Client: The target is enoyl-CoA delta isomerase 3 from Arabidopsis thaliana.

Target sequence: MCTLEKRGDLFLLTLTGEDEHRFHPDTIASVLSLLEQAKSQSTKGSVLITTGHGKFFSNGFDLAWAQSAGHGAIKRMHQMVKSFKPVLAALLDLPMPTIAALNGHAAASGLMFALSHDYVFMRKDRGVLYMSEVDIGLPVPDYFSALVVAKVGSGIARRELLLSGKKLKGEEAVALGIVDSAAHDSAEGVVEATVSLGESLAAKKWNGEVYATIRKSLYPELCRMVDLTANNLATHNL

Starting minibinder: SLEEEVEEVGMSPDEQFRLYLKYYVYKERVGDIREALRRALRTMGFSPEDIERYAAIFVRVVERNL

The two are predicted to dock like this:
Amino acid sequence: MCTLEKRGDLFLLTLTGEDEHRFHPDTIASVLSLLEQAKSQSTKGSVLITTGHGKFFSNGFDLAWAQSAGHGAIKRMHQMVKSFKPVLAALLDLPMPTIAALNGHAAASGLMFALSHDYVFMRKDRGVLYMSEVDIGLPVPDYFSALVVAKVGSGIARRELLLSGKKLKGEEAVALGIVDSAAHDSAEGVVEATVSLGESLAAKKWNGEVYATIRKSLYPELCRMVDLTANNLATHNL
Amino acid sequence: SLEEEVEEVGMSPDEQFRLYLKYYVYKERVGDIREALRRALRTMGFSPEDIERYAAIFVRVVERNL
């Protein structure tokens, strides 16, 4: 469950419905559809802001749904991992700056969704980032690792995120260079801060296709891992 | 039957689910179903003999559920 609202030049994508905002295939399809809608309606100065509600930004894939299928869990897991990859590709290809406002916890594919934005703001008072895979003996999909390598610059920060099981609070995440800000003590404050940043970026009136082309050039391995094509090279002569 | 062979392995539903999650991630890396299952089973603490036996059984489960 998610909604898209346009406020002037800003698109506000909100994860809604159940508390954990789990990525069931229907939710994944809805997010992708709303990202395609934002792309189709974009103009110079468009900006995307993504947030959730309640305790979680997102707690990752709907593993209970997969498990309920018994031996069919393999197919359901494949469906979620396969369908989620285009969401990351869509964010990388979006012709506008993207900002994630983390109202609460972000874990696993929920953290991957957050990190695929250009900017990530967290609350100071609540919410952690975490990847528990090392604690439960579960390796991560290769495109998750590629995203962390692309977006998290220090080996120490990568170790703290993927190889420790540590739950990182906002101030720790800022200090490690994982997120941009953790300066507010409410979800409303974080959203207001991302709106303020969004308005500042919108005022630049950047060519969105050029913005997306530059973004993709920063992360060539990540783009390859999420099957993002070179078709965008047609715009490099602008 | 394959269902009888799976039951004889004695994995709980939670253990089977963990096997399938691990299998899926390893399969992405190695491309081979049997090798991915062997690697997943190894992380669950099974003996080398049991790993080979269970991998042979679960290859067929995976192939039926693709």

Consultant: Every structure and binding outcome here comes from prediction rather than measurement.

Client: The first mutant is E3D/V62I/N65Y. In the binder's fourth helix, V62 rests on target I74 and N65 on target H71; E3 has no steady contact. What does this do to affinity?

Consultant: Nothing meaningful; predicted affinity holds steady. The mutant cannot be placed reliably on the target, so its contacts are unknown. The starting design stays.

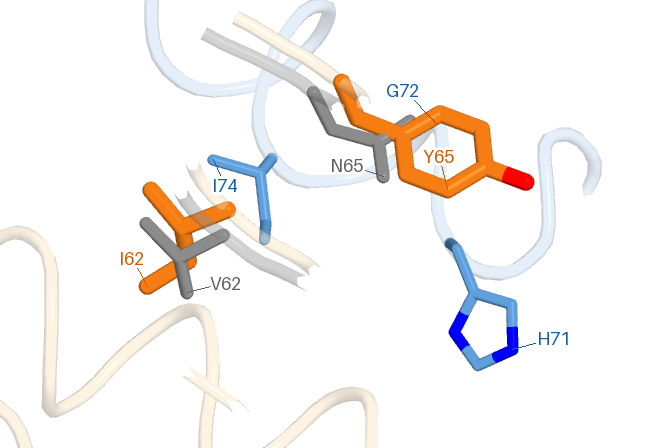
V62I and N65Y beside target H71, G72 and I74, with old side chains gray, new ones orange and target residues blue. Only one of the repeated predictions is pictured each time, with dashes for its possible hydrogen bonds; the description keeps to bonds found in a majority of the models.

Client: Y24, in the binder's second helix, hydrogen-bonds to target H78 and packs against H78 and V81. Does Y24L make it bind better?

Consultant: No, it is predicted to bind worse, and its position on the target is uncertain. Leucine lacks both the hydroxyl and the broad ring, so either loss could be responsible. Y24 stays.

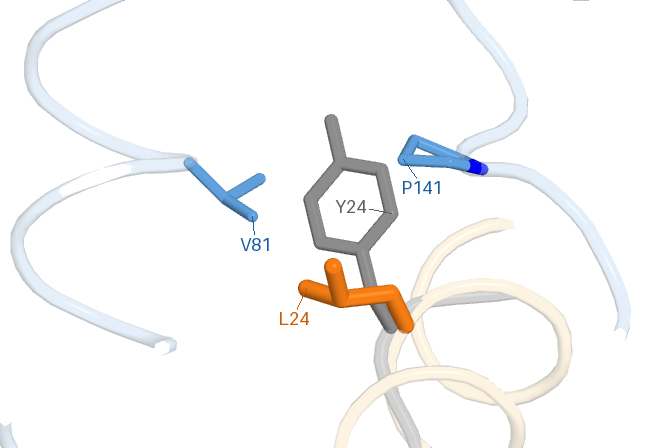
Y24L near target V81 and P141, with the old binder overlaid on the new pose.

Client: Binder V25 touches target P139 and V140, V62 touches target I74, and V59 has no steady contact. True or false: V25F/V59A/V62I strengthens binding.

Consultant: True, predicted binding improves. F25 reaches target M77, V81, L138, P139 and P141. I62 stays on I74, A59 makes no steady contact, and binder Y20 gains target A73. The phenyl ring plausibly fills a hydrophobic space between the target's helix and loop, though no mutation is isolated. All three carry forward.

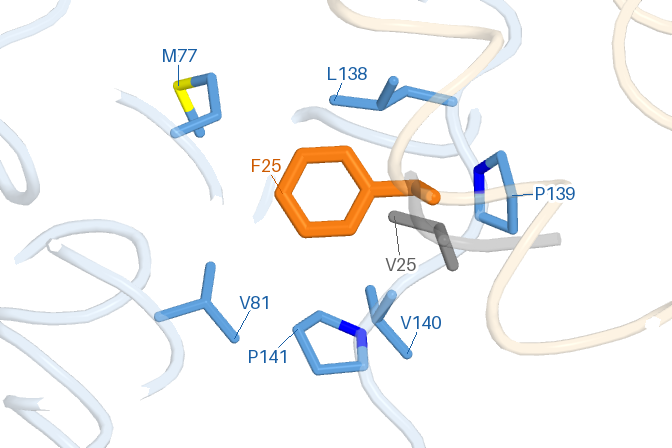
V25F among target M77, V81 and L138 through P141.

Client: Binder N65 lies against target H71, while E3 and L37 lack steady contacts. Does E3D/L37F/N65Y improve complementarity?

Consultant: No, modelled binding is about the same. Y65 still lies on H71, F37 only grazes target I74, and D3 stays clear. Binder Q16 gains a hydrogen bond to H71 while K22 loses its packing on target L138, perhaps an even trade. None is kept.

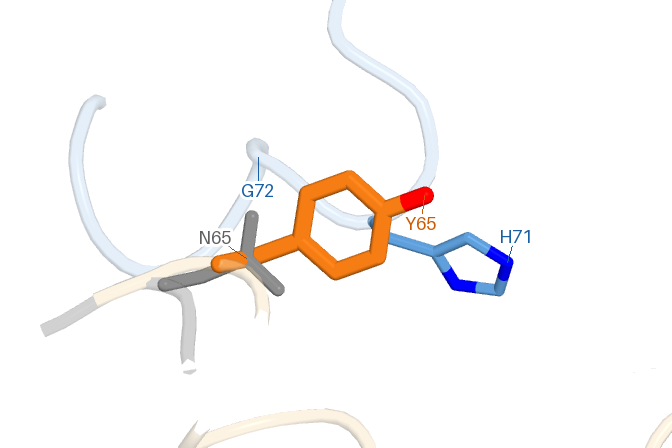
N65Y beside target H71 and G72.

Client: Binder E28 grazes target D142, N65 touches target H71, and L66 has no steady contact. What does E28W/N65A/L66Y do to affinity?

Consultant: It lowers predicted affinity. W28 reaches target V81, but A65 gives up H71 and only brushes target K75. Binder K22 also loses its hydrogen bond to target G137 and its packing on L138. Those losses may outweigh the added contacts, and the set is dropped.

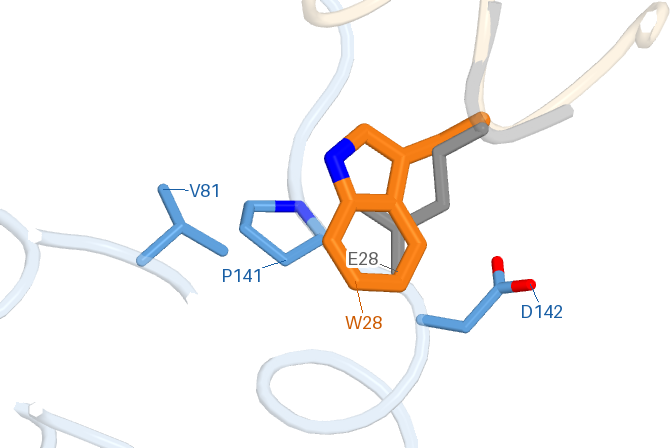
E28W near target V81, P141 and D142.

Client: Binder K22 hydrogen-bonds to the target backbone at I136 and G137 and leans on L138. Q16 skims target H71; E5 has no steady contact. Does E5L/Q16K/K22R bind better?

Consultant: No, the prediction is probably worse. R22 keeps I136 and L138 but loses the G137 bond, K16 leaves H71, and binder F25 slips off L138. A looser fit on that loop might matter, although binder Y26 picks up a bond to G137. Nothing carries forward.

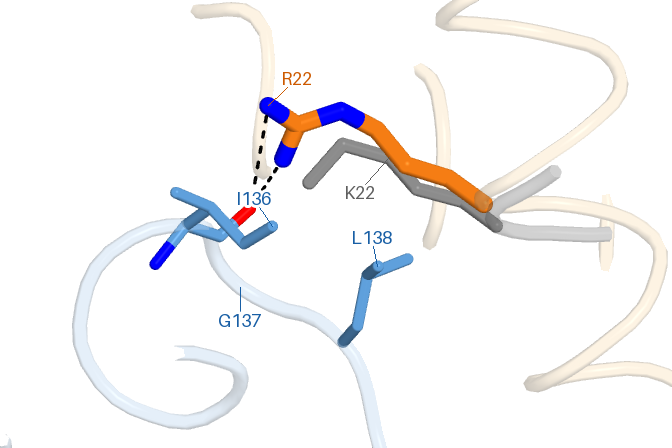
K22R beside target I136, G137 and L138.

Client: Binder F25 spans the target's helix and loop, I62 touches target I74, and V6 skims target H71. True or false: V6I/F25V/I62V strengthens binding.

Consultant: False; predicted binding gets far weaker, with no dependable bound arrangement. Losing the ring's broad hydrophobic contact is the likeliest cause, though three residues change together. The best design so far stands.

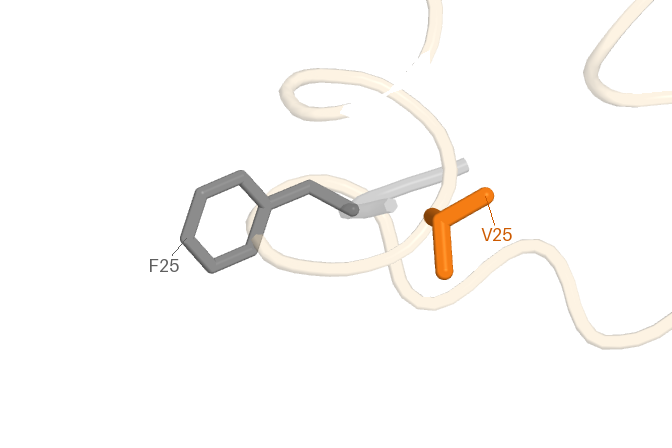
F25V with the old binder overlaid on the new pose and no target residue close enough to draw.

Client: Binder Y23 packs against target I74, K22 holds the loop at target I136 to L138, and Q16 skims target H71. Does Q16K/K22R/Y23A improve complementarity?

Consultant: No, computed binding is essentially unchanged, so none is kept. R22 again loses the G137 bond and A23 hardly reaches I74, while binder Y20 gains target G70 and T43 gains target G137. The ring at position 23 appears dispensable in this combination.

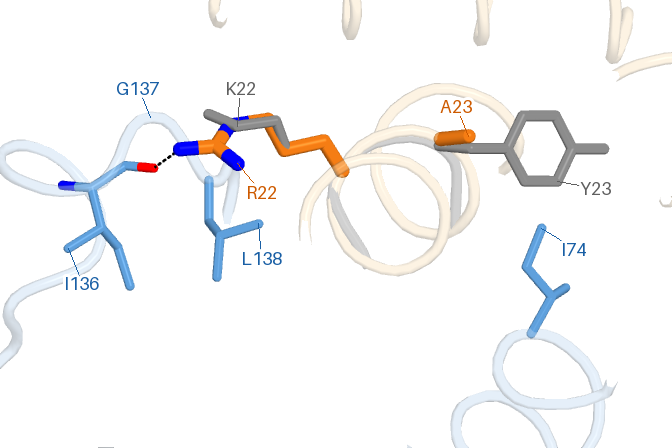
K22R and Y23A with target I74, I136, G137 and L138.

Client: Binder E28 only grazes target D142. What does E28L alone do to affinity?

Consultant: It raises predicted affinity and is kept. L28 makes no steady target contact, so packing does not explain the gain. Removing a negative charge near D142 may relieve repulsion. Tryptophan also removed that charge, in a mutant that fared worse, but it is much bulkier and came with two other mutations.

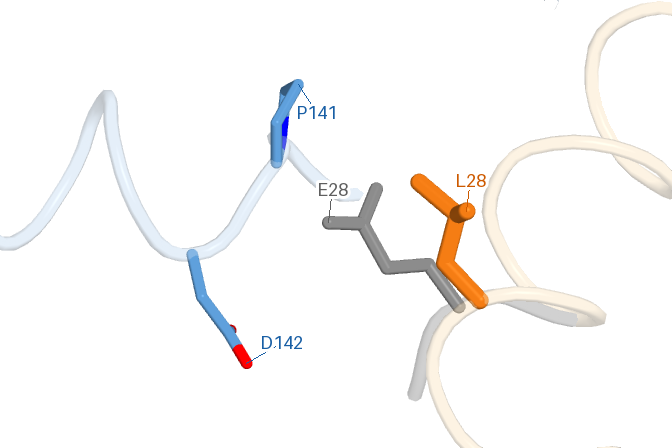
E28L near target P141 and D142.

Client: Binder Y26 rests on target P139, Q16 brushes target H71, and V30 has no steady contact. Does Q16K/Y26F/V30T bind better?

Consultant: Yes, predicted binding goes up, and all three carry forward. F26 still covers P139, a favorable pairing of aromatic ring and proline. Neither K16 nor T30 steadily touches the target, and binder Y24 loses target I74, so the contacts do not explain the improvement.

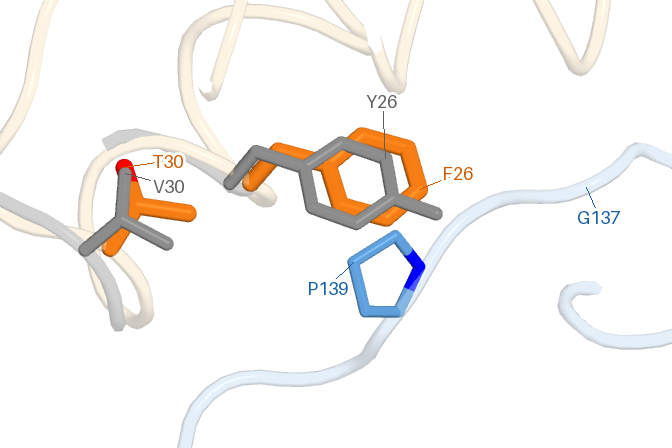
Y26F and V30T with target G137 and P139.

Client: Binder K22 still bonds to target I136 and G137, Y23 touches target I74, and F46 has no steady contact. True or false: K22R/Y23A/F46Y strengthens binding.

Consultant: False; predicted binding is essentially unchanged. R22 trades the G137 bond for packing, and Y46 stays off the target. A23 largely releases I74, but binder Y24 regains it, possibly compensating. The set is not kept.

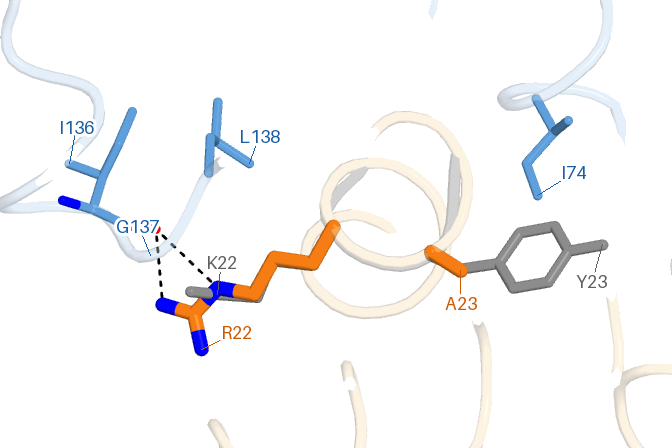
K22R and Y23A beside target I74 and I136 through L138.

Client: Binder R29 forms a salt bridge with target D142 and hydrogen-bonds to the V140 backbone. K22 holds the same loop, and N65 now just brushes target H71. Does K22R/R29H/N65Y improve complementarity?

Consultant: Yes, modelled binding improves slightly. H29 loses the salt bridge but keeps the backbone bond and packs against target P139. R22 bonds to target I136 and lies along G137 and L138, Y65 rests on H71, and binder Y24 regains target I74. Added packing may offset the lost charge pair. All three are kept.

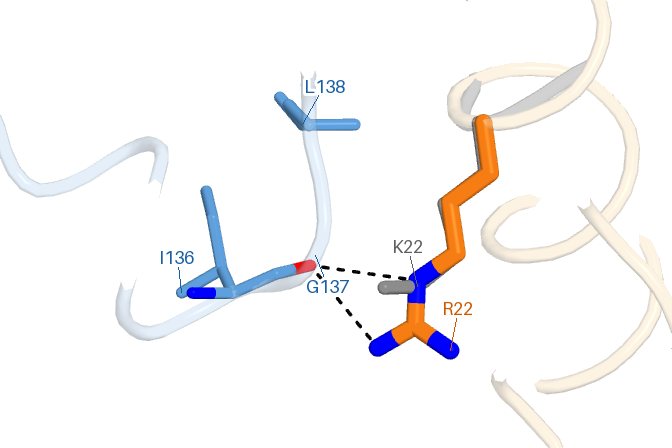
K22R against target I136, G137 and L138.

Client: Binder R22 and H29 hold that loop, and I62 sits on target I74. What does R22K/H29Q/I62V do to affinity?

Consultant: Predicted affinity holds steady. K22 recovers the bond to target G137, and Q29 keeps histidine's contacts while adding a hydrogen bond to target D142. The shorter V62 scarcely reaches I74. Polar gains may balance lost packing, or each may matter little. The best design so far is unchanged.

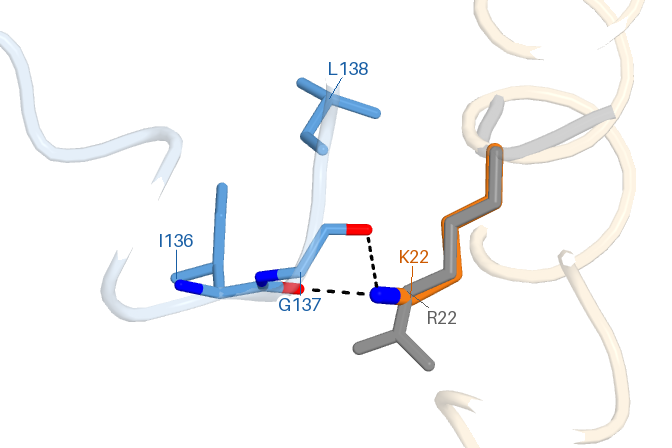
R22K beside target I136, G137 and L138.

Client: Binder F25 contacts target M77, V81, L138, P139 and P141, and F26 covers P139. Does F25V/F26Y bind better?

Consultant: No, it is predicted to bind far worse. Y26 keeps P139, but V25 touches only the loop, losing M77 and V81 on the helix as well as P141. Valine seems too short to bridge the two surfaces, although the added hydroxyl at 26 could contribute. Both phenylalanines stay.

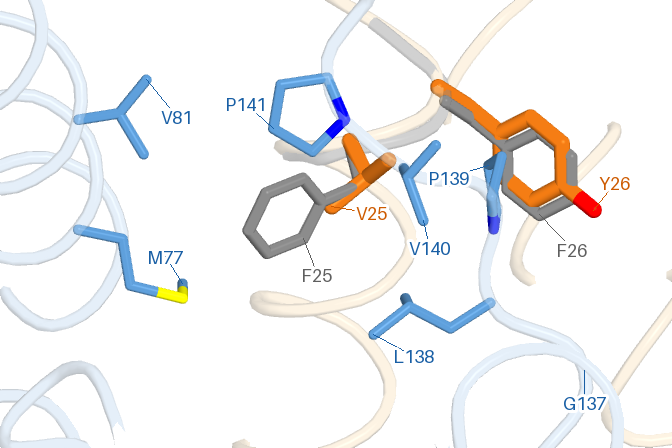
F25V and F26Y with target M77, V81 and G137 through P141.

Client: Binder Y65 packs against target H71, which V6 also skims. True or false: V6K/Y65H strengthens binding.

Consultant: False; computed binding gets slightly weaker. H65 keeps H71, K6 has no steady contact, and binder E8 gains a hydrogen bond to H71. However, binder Y24 loses target I74 and F25 loses target M77, which may account for the dip. Neither mutation is kept.

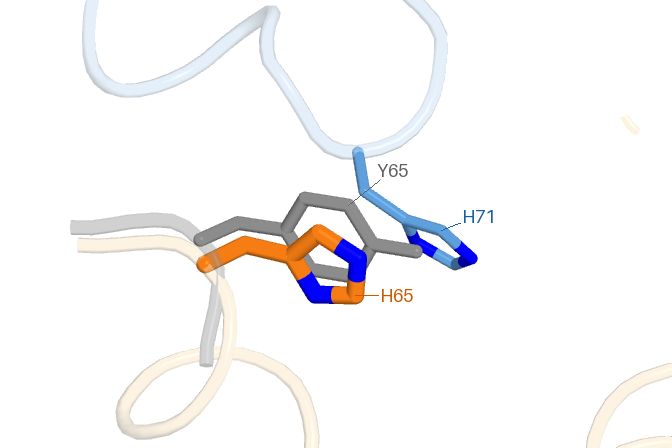
Y65H beside target H71.

Client: Binder F25 bridges the target's helix and loop, F26 covers target P139, and Y65 lies on target H71. Does F25V/F26Y/Y65N improve complementarity?

Consultant: No, predicted binding worsens greatly, and the set is dropped. V25 again misses target M77, V81 and P141, while N65 keeps H71. Binder Y26 and R22 gain hydrogen bonds to target G137, and H29 gains one to target D142, but these apparently cannot replace the ring's hydrophobic packing.

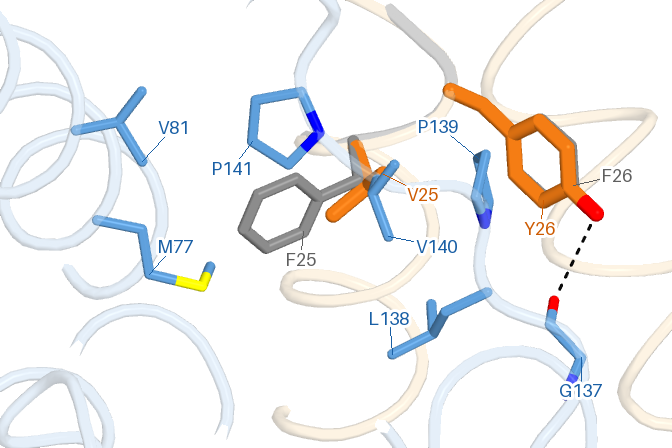
F25V and F26Y among target M77, V81 and G137 through P141.

Client: Neither D32, in a binder loop, nor T43, in its third helix, steadily touches the target. What does D32S/T43V do to affinity?

Consultant: It raises predicted affinity, and both are kept. S32 has no steady contact and V43 only grazes target G137, so the contacts offer little explanation. An effect on the binder's own fold or charge is possible.

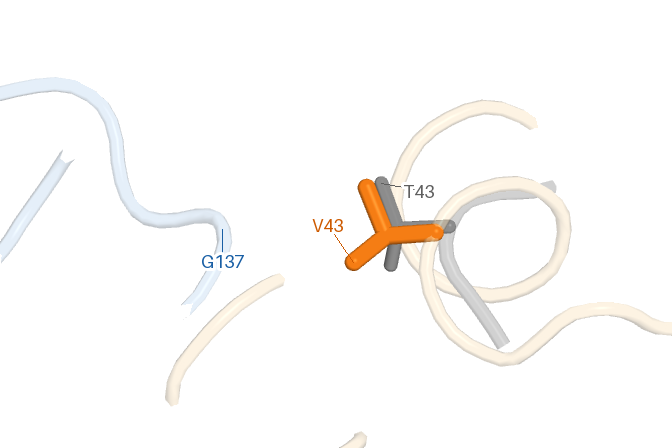
T43V near target G137.

Client: Which design is best overall?

Consultant: That one, which is predicted to bind far better than the start and has a confidently modelled interface. It carries Q16K/K22R/V25F/Y26F/E28L/R29H/V30T/D32S/T43V/V59A/V62I/N65Y.

Final sequence: SLEEEVEEVGMSPDEKFRLYLRYYFFKLHTGSIREALRRALRVMGFSPEDIERYAAIFARVIERYL

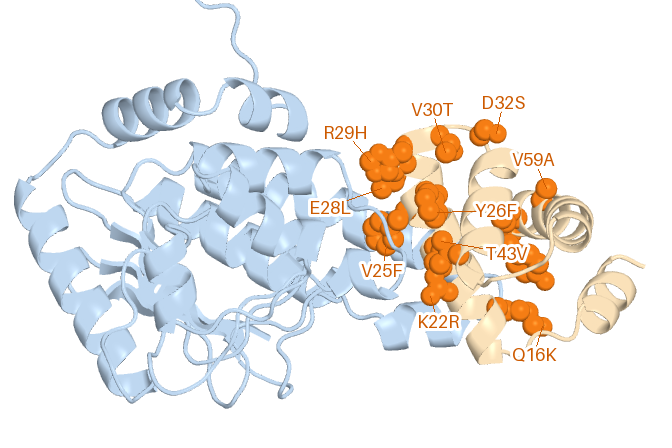
The final complex, with the target pale blue, the binder pale orange and side chains that differ from the start as orange spheres.

Client: What does this target want from a binder?

Consultant: The predictions favor a largely hydrophobic second helix laid between the target's helical surface and its I136 to P141 loop. The strongest pattern is phenylalanine at binder position 25, reaching both. Y24 supplies a ring and a hydrogen bond to target H78, and F26 covers target P139. At 28, leucine is favored over glutamate and ends up against target P141.

Binder positions 22 and 29 suit side chains that hydrogen-bond to the loop's backbone, and a salt bridge to target D142 appears optional. From the fourth helix, I62 and Y65 cover target I74 and H71. Binder D14, F17, Y20, L21 and V61 also make contacts, but their importance is untested.

The predictions argue against shrinking 25 to valine, replacing Y24 with leucine, leaving glutamate at 28, or counting on extra hydrogen bonds to make up for lost central packing.